Client: My nanobody covers a mostly polar stretch of strands and loops on a pentapeptide repeat protein from Candidatus Collierbacteria, with several lysines and an exposed phenylalanine.

The target sequence is MVFQTIKDKIFSSPELKGETFKEIKFQSCKFASEEIKFSSFSDCVIDTCDFTTVKMSSVNFENTVFSECKLSWINFSQAQIKNCKFIHCIMEGDTFEKNKLVSIDFSGSNLSSSVFINCDLSNADFTRCDLKRGVFDHSKLIQTILNEADISGTSFENCKVQKTALDIDGFISFGLSKGFVLSKD

The starting binder is QVQLVESGGGLVQAGGSLKVSCAASGRTVSRLYTAWFRQAPGKEREFVSGIEIDGSTDYADSVKGRFTISRDNTKNTVSLQMDSLKPEDTAVYYCAANEIYYDDDNYRQPEIYWGQGTQVTVSS

Backbone model:
Amino acid sequence: MVFQTIKDKIFSSPELKGETFKEIKFQSCKFASEEIKFSSFSDCVIDTCDFTTVKMSSVNFENTVFSECKLSWINFSQAQIKNCKFIHCIMEGDTFEKNKLVSIDFSGSNLSSSVFINCDLSNADFTRCDLKRGVFDHSKLIQTILNEADISGTSFENCKVQKTALDIDGFISFGLSKGFVLSKD
Amino acid sequence: QVQLVESGGGLVQAGGSLKVSCAASGRTVSRLYTAWFRQAPGKEREFVSGIEIDGSTDYADSVKGRFTISRDNTKNTVSLQMDSLKPEDTAVYYCAANEIYYDDDNYRQPEIYWGQGTQVTVSS
């Protein structure tokens, strides 16, 4: 597959309206504080890019990999995210509401203080994520992977939990959050 | 499914006016964010104007004051009135819409739909 590479570009909002980005590698690009509207990213590789505080409306991400990106303080509720990966990204303080995030890979990402309300996170992978102070309330966590994730202070109120994977430390963290204690002896 | 069909394109002399319309089916335009884009020969597609679900409008700098976007819920259309046309306005004009619907489990399923375009040619 031959990608068109866009490197070191600072995008402005007019350049991010009505665009169809297909089979593009973005490397070290800046989108921060701009608005992405009516645009799609398909079959893209987004590497070491800064999206901090981007406003999104009517945006599609499909078959796209974000690697080492800054993606903090973004409301994704009006974005469609399908077959995407967010690998080792900084995603602090993000909001997902009523998003379908089935099988999305968040591995290794910092999602501290991020909110997933009423989301479908079935088969999503949060392995090694920082999820401190996060919220998963009302979300579907069927076969969701939380191995090696830091869930300190994370809320799981009214979730659908079925085969949701936690490691030993994760179980302890969850139990303590509900008022359980480890017994001596 | 939302389907979009543009009409009203044609040939017009510089300084003239033309109205292009986008007819939607499968969904009422009052529930869609609808926008017009254009693509000139040899150029990338660019945003022209949009109308939000709440009726607020937005325009590219190159068309502000000359183009007016409007929505007609009775005809289920979104139109672009183009006045003071210039040769650089020559392009294929595309209608696009974002449908936000909720699936059986009440999750958002936003989708972007595009029309096939209508040609606008402005002669000098």
């Amino acid at each position: 597959m031959v990608f068109q590479t866009i490197k070191d570009k600072i995008f402005s909002s007019p350049e991010l309206k009505g665009e169809t980005f297909k089979e593009i590698k973005f490397q070290s690009c800046k989108f921060a504080s701009e608005e992405i509207k009516f645009s799609s990213f398909s079959d893209c590789v987004i590497d070491t890019c800064d999206f901090t505080t981007v406003k999104m409306s009517s945006v599609n991400f499909e078959n796209t990999v974000f690697s080492e990106c800054k993606l903090s303080w973004i409301n994704f509720s009006q974005a469609q995210i399908k077959n995407c990966k967010f690998i080792h990204c900084i995603m602090e303080g993000d909001t997902f509401e009523k998003n379908k995030l089935v099988s999305i890979d968040f591995s290794g990402s910092n999602l501290s203080s991020s909110v997933f309300i009423n989301c479908d996170l079935s088969n999503a992978d949060f392995t090694r994520c920082d999820l401190k102070r996060g919220v998963f309330d009302h979300s579907k966590l069927i076969q969701t992977i939380l191995n090696e994730a830091d869930i300190s202070g994370t809320s799981f109120e009214n979730c659908k939990v079925q085969k949701t994977a936690l490691d030993i430390d994760g179980f302890i963290s969850f139990g303590l959050s509900k008022g359980f204690v480890l017994s001596k002896d | 499914q939302v389907q979009l069909v543009e009409s009203g394109g044609g040939l017009v002399q510089a300084g003239g006016s033309l109205k292009v319309s986008c007819a939607a089916s499968g969904r009422t335009v009052s529930r869609l964010y609808t926008a017009w884009f254009r693509q000139a020969p040899g150029k990338e597609r660019e945003f022209v104007s949009g109308i939000e679900i709440d009726g607020s409008t937005d325009y590219a700098d190159s068309v502000k004051g000359r183009f007016t976007i409007s929505r007609d819920n009775t005809k289920n259309t979104v139109s672009l009135q183009m006045d003071s046309l210039k040769p650089e306005d020559t392009a294929v004009y595309y209608c696009a819409a974002n449908e936000i619907y909720y699936d059986d489990d009440n999750y958002r399923q936003p989708e972007i739909y595009w029309g096939q375009g209508t040609q606008v040619t402005v002669s000098s």

Consultant: That binder is our first reference, the design to beat. Numbering runs sequentially along each chain, without an antibody scheme. Every structure here, and every gain, loss or tie, is computed rather than measured.

Client: Binder Arg108, in CDR3, lies against target Ser77 and Lys98 and hydrogen-bonds to the backbones of Glu97 and Lys98. Is the Arg108Gln variant's predicted binding stronger or weaker?

Consultant: Weaker. No reliable pose emerges, so I can only infer that glutamine fails to replace arginine's contacts.

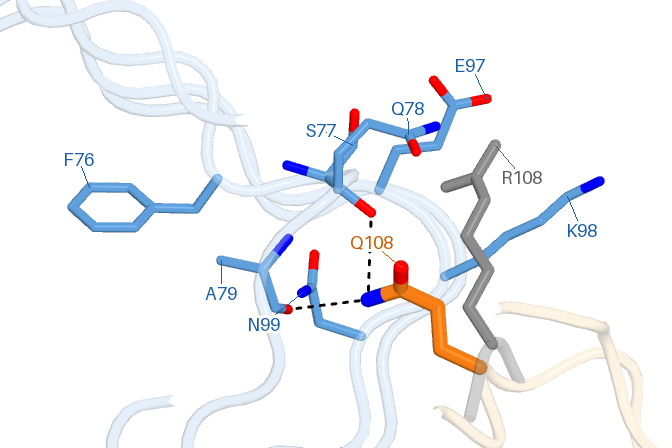
Arg108Gln near target Ser77, Glu97 and Lys98, with the old side chain gray, the new one orange and target residues blue. In every panel, a dashed line is a polar contact in that particular model; a bond that most other predictions lack is treated as absent in the text.

Client: The next round pairs Arg108Tyr, at that same site, with Pro110Lys, whose proline touches target Gln80. Would you tag the prediction better, worse or tie?

Consultant: Worse. The binder's placement is uncertain, and the two mutations' effects cannot be separated.

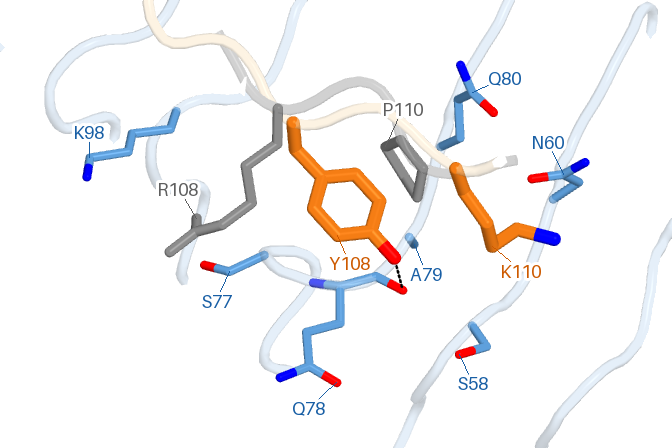
Arg108Tyr and Pro110Lys near target Ser77, Gln80 and Lys98.

Client: Binder Tyr107 rests on target Lys98, Lys100, Cys119 and Asp120. Is modelled binding worse or better with Tyr107Arg?

Consultant: Worse. There is no trustworthy geometry, but a positive charge may sit poorly beside those lysines.

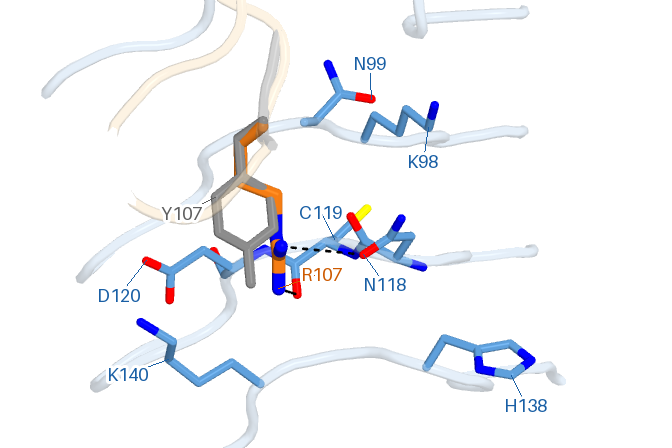
Tyr107Arg near target Lys98, Cys119 and Asp120.

Client: Does Pro110Ile, replacing the proline against target Gln80, weaken the predicted interaction?

Consultant: No, it tightens, and this becomes the reference. Isoleucine contacts target Ser58, Gln78 and Ala79, and its backbone hydrogen-bonds to Gln80. Binder Arg108 also gains a bond to the target's Ser77 backbone. Broader packing and a backbone freed from proline's ring probably help.

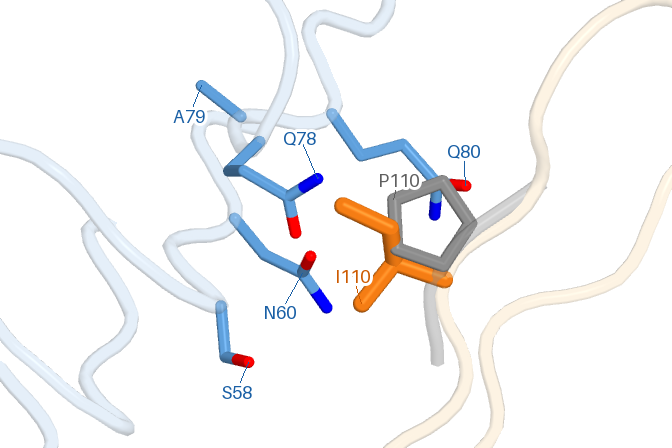
Pro110Ile near target Ser58, Gln78, Ala79 and Gln80.

Client: Binder Tyr102 leans on target Lys98. Is Tyr102Asp enhancing, neutral or detrimental for computed affinity?

Consultant: Enhancing, so it is carried forward. Aspartate keeps the contact and adds a salt bridge, suggesting that this lysine prefers an opposite charge to a ring here.

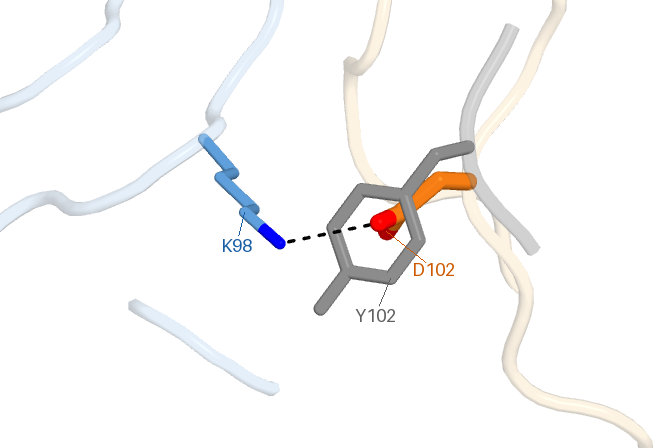
Tyr102Asp beside target Lys98.

Client: Binder Asn98 touches target Phe38 and hydrogen-bonds to Ser58, while binder Asp103 forms a salt bridge with target Lys100. Is the binder expected to bind better with Asn98Leu and Asp103Gln?

Consultant: No, far worse, with no dependable pose. Leucine may crowd its site and glutamine gives up the charge, but either could be responsible.

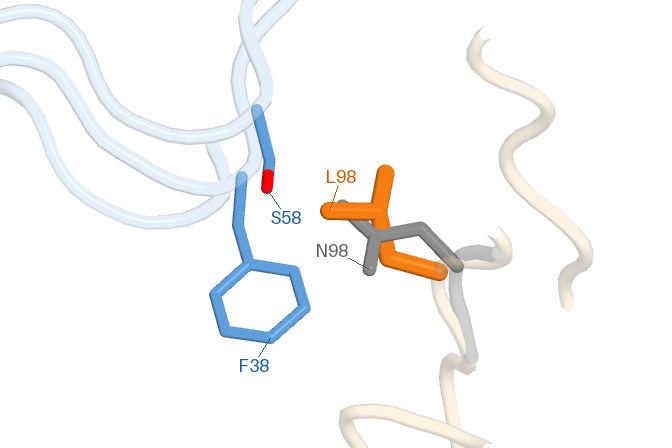
Asn98Leu near target Phe38 and Ser58.

Client: In CDR1, Arg31 has no lasting target contact, and Tyr33 lies on target Lys37 and Phe38. Which word fits predicted binding with Arg31Gly and Tyr33Asn, stronger or weaker?

Consultant: Stronger, and both join the reference. Gly31 still has no steady partner, Asn33 only grazes target Phe38 and Ser58, and binder Ala35 now meets Phe38, though Ile110 loses target Ser58. Removing bulk may let Phe38 settle closer, but neither mutation is tested alone.

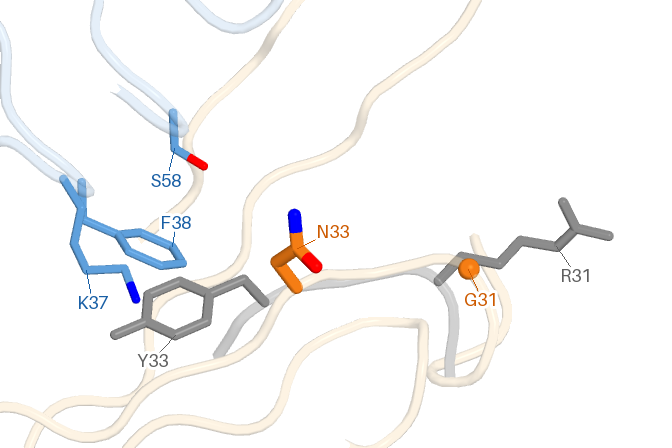
Tyr33Asn and Arg31Gly with target Lys37, Phe38 and Ser58.

Client: Besides that lightly engaged Asn33, binder Asn106 brushes target Lys98 and Asn118. Is Asn33Gln with Asn106Gln predicted to be better, worse or a tie?

Consultant: A tie, so the reference stays. Gln33 contacts target Phe38 and hydrogen-bonds to Ser57 and Ser58, while Gln106 remains peripheral. The added bonds bring no evident benefit.

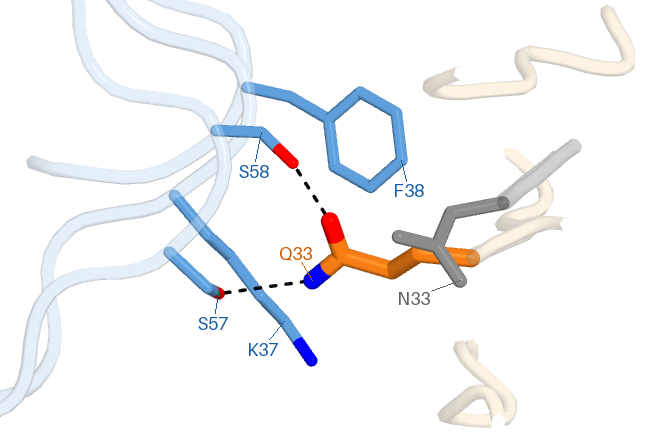
Asn33Gln near target Phe38, Ser57 and Ser58.

Client: Binder Asp103 pairs with target Lys100, and Arg108 bonds to the target backbone at Ser77, Glu97 and Lys98. Is computed binding worse or better with Asp103Asn and Arg108Glu?

Consultant: Far worse. Asn103 has no stable contact. Glu108 keeps the backbone bond to target Lys98 and forms a salt bridge with it, but loses Ser77 and Glu97. The new bridge apparently cannot repay the combined losses.

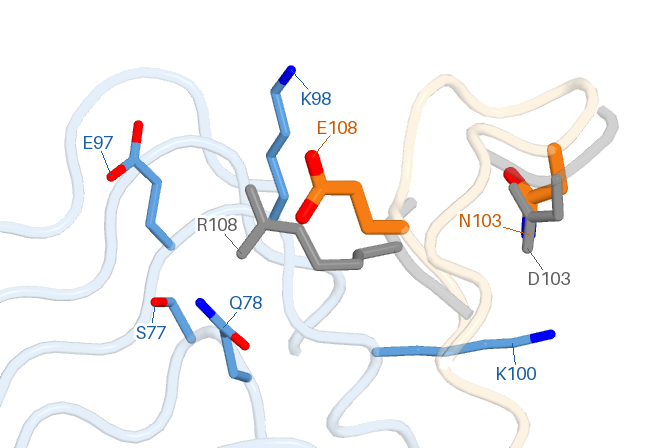
Arg108Glu and Asp103Asn near target Ser77, Glu97, Lys98 and Lys100.

Client: Does Tyr107Asp, removing the ring from target Lys98, Lys100, Cys119 and Asp120, weaken the modelled interaction?

Consultant: Yes, greatly. Aspartate packs only against target Lys100 and sits near the negative Asp120, and binder Asp103 loses its salt bridge. Since both charges fare poorly here, the ring's broad packing probably matters.

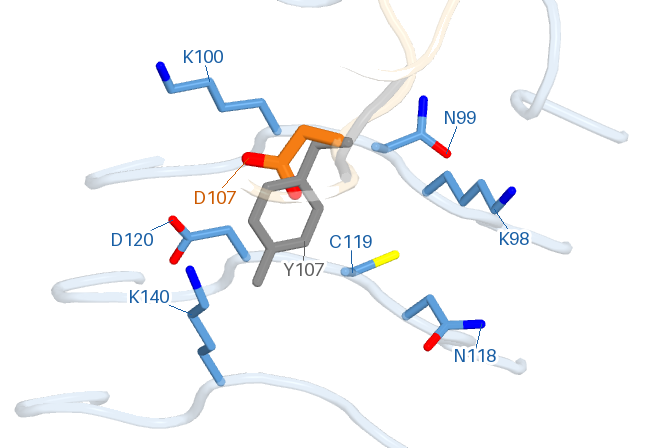
Tyr107Asp near target Lys98, Lys100 and Asp120.

Client: Binder Asn106 skims target Lys98 and Asn118. How would you classify Asn106Gly for predicted affinity: enhancing, neutral or detrimental?

Consultant: Neutral, and it is not kept. Glycine makes the same faint contacts, so this side chain seems to contribute little.

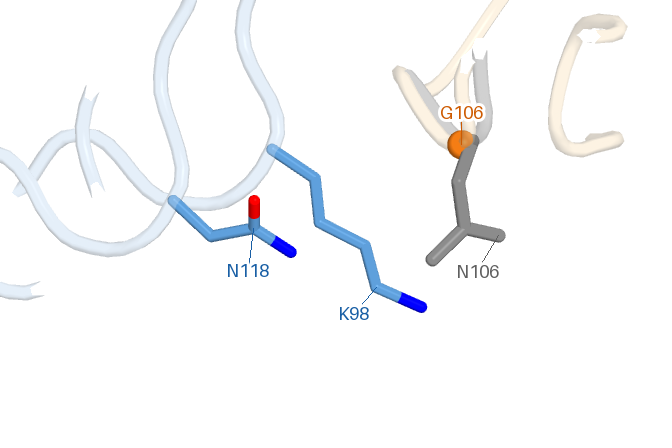
Asn106Gly near target Lys98 and Asn118.

Client: Binder Thr34 hardly reaches target Phe38. Is the binder predicted to bind better with Thr34Met?

Consultant: No, about the same, and the reference stands. Methionine is just as marginal, so its extra length apparently goes unused.

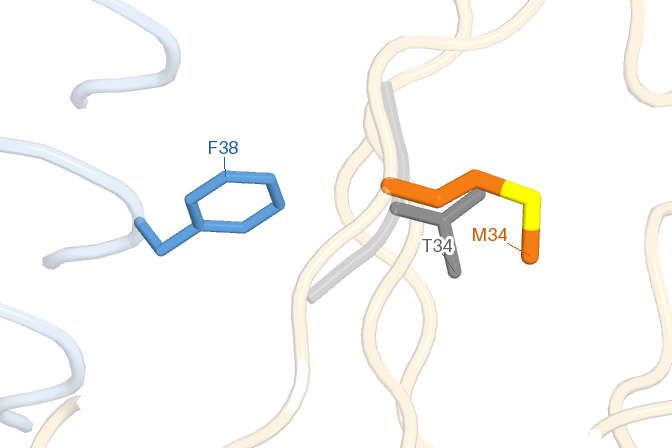
Thr34Met near target Phe38.

Client: Back at binder Arg108, which holds target Ser77, Glu97 and Lys98, is expected binding stronger or weaker with Arg108Thr?

Consultant: Weaker. Only the backbone-to-backbone bond with target Lys98 survives at this position. Threonine is probably too short for the rest.

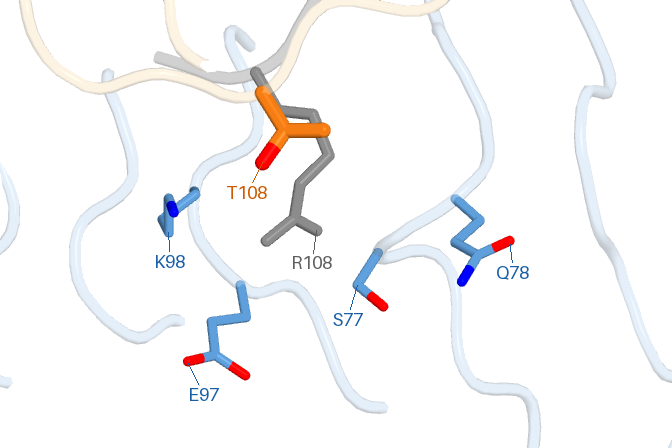
Arg108Thr near target Ser77, Glu97 and Lys98.

Client: With those same contacts at stake, how would you tag the prediction for Arg108Glu alone: better, worse or tie?

Consultant: Worse. Glutamate retains packing and the backbone bond at target Lys98, but its side chain cannot donate hydrogen bonds as arginine's does. The drop was larger alongside Asp103Asn, suggesting that binder Asp103 matters too.

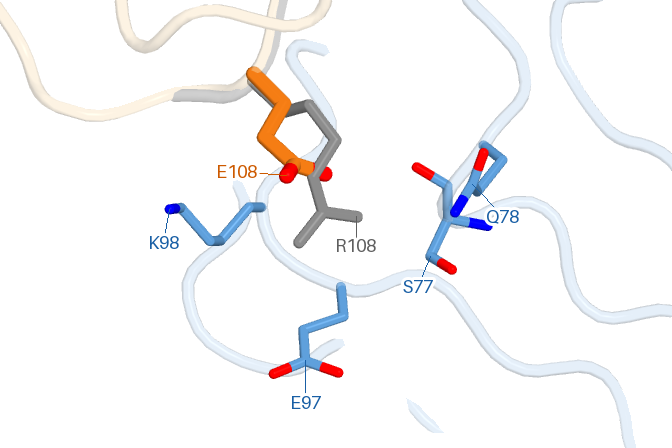
Arg108Glu near target Ser77, Glu97 and Lys98.

Client: Binder Asn98 contacts target Phe38 and bonds to Ser58, while binder Gln109 just reaches target Gln80 and Lys100. Is modelled binding worse or better with Asn98Ala and Gln109His?

Consultant: Better, and both enter the reference. Ala98 keeps the Phe38 contact, and His109 hydrogen-bonds to target Gln80. Binder Asn33 gains bonds to target Ser58 and Gln78, and binder Glu52 to target Ser57. Alanine may make room while histidine adds an anchor, but their shares are unknown.

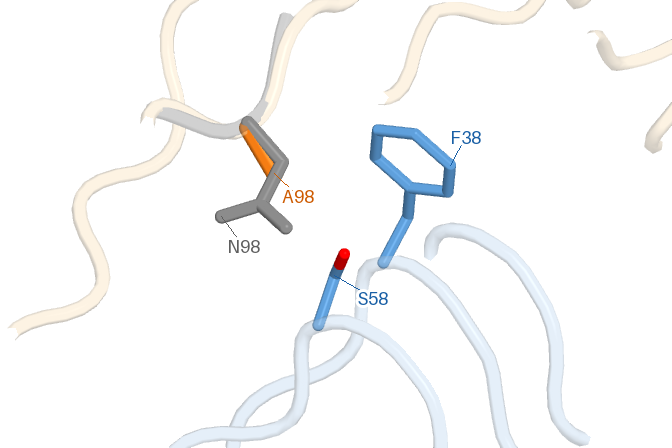
Asn98Ala near target Phe38 and Ser58.

Client: Binder Thr34 grazes target Phe38, as Asn106 does target Lys98 and Asn118. Does combining Thr34Met and Asn106Gly weaken the predicted interaction?

Consultant: No, it is essentially unaffected, and neither is kept. Both remain on the fringe, which probably explains the tie, although binder Tyr107 loses its contact with target Lys98.

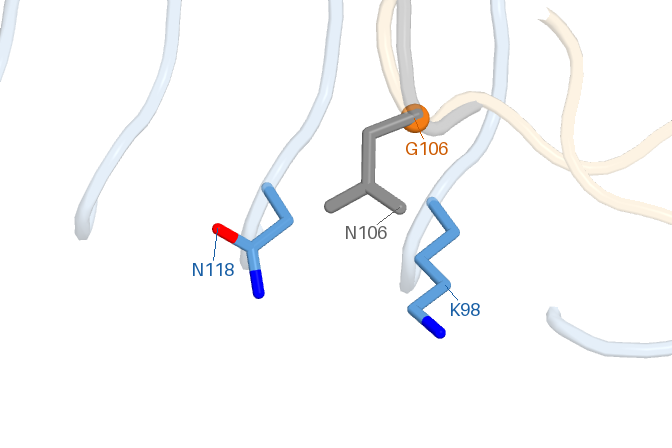
Asn106Gly near target Lys98 and Asn118.

Client: Which design comes out best overall?

Consultant: The one carrying Arg31Gly, Tyr33Asn, Asn98Ala, Tyr102Asp, Gln109His and Pro110Ile. It is predicted to bind far better than the start, with a confidently modelled interface.

Its sequence is QVQLVESGGGLVQAGGSLKVSCAASGRTVSGLNTAWFRQAPGKEREFVSGIEIDGSTDYADSVKGRFTISRDNTKNTVSLQMDSLKPEDTAVYYCAAAEIYDDDDNYRHIEIYWGQGTQVTVSS

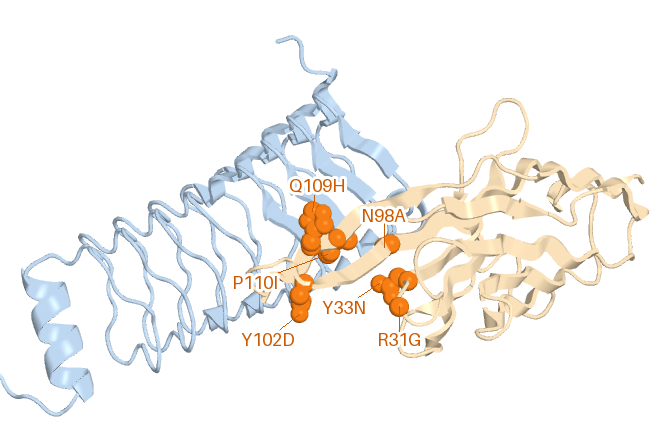
The whole final complex, with the target pale blue, the binder pale orange and side chains that differ from the start as orange spheres.

Client: What does this target want from a binder?

Consultant: The predictions favor surrounding target Phe38 with binder Phe37, Ile112 and small side chains: Asn33, Ala35, Ala96 and Ala98. They also favor acids facing the target's lysines, with Asp102 at Lys98, Asp103 at Lys100, and the unvaried Glu52 and Asp58 at the Lys17 and Lys37 patch.

In CDR3 they favor tyrosine at 107 for broad packing, arginine at 108 for bonding to the target backbone, isoleucine at 110 against target Gln78 and Ala79, and possibly histidine at 109 for bonding to target Gln80. They argue against a charge at 107 or replacing Arg108 and, from paired mutations only, against neutralizing Asp103 or putting leucine at 98. The changes tried at binder positions 34 and 106 make little predicted difference.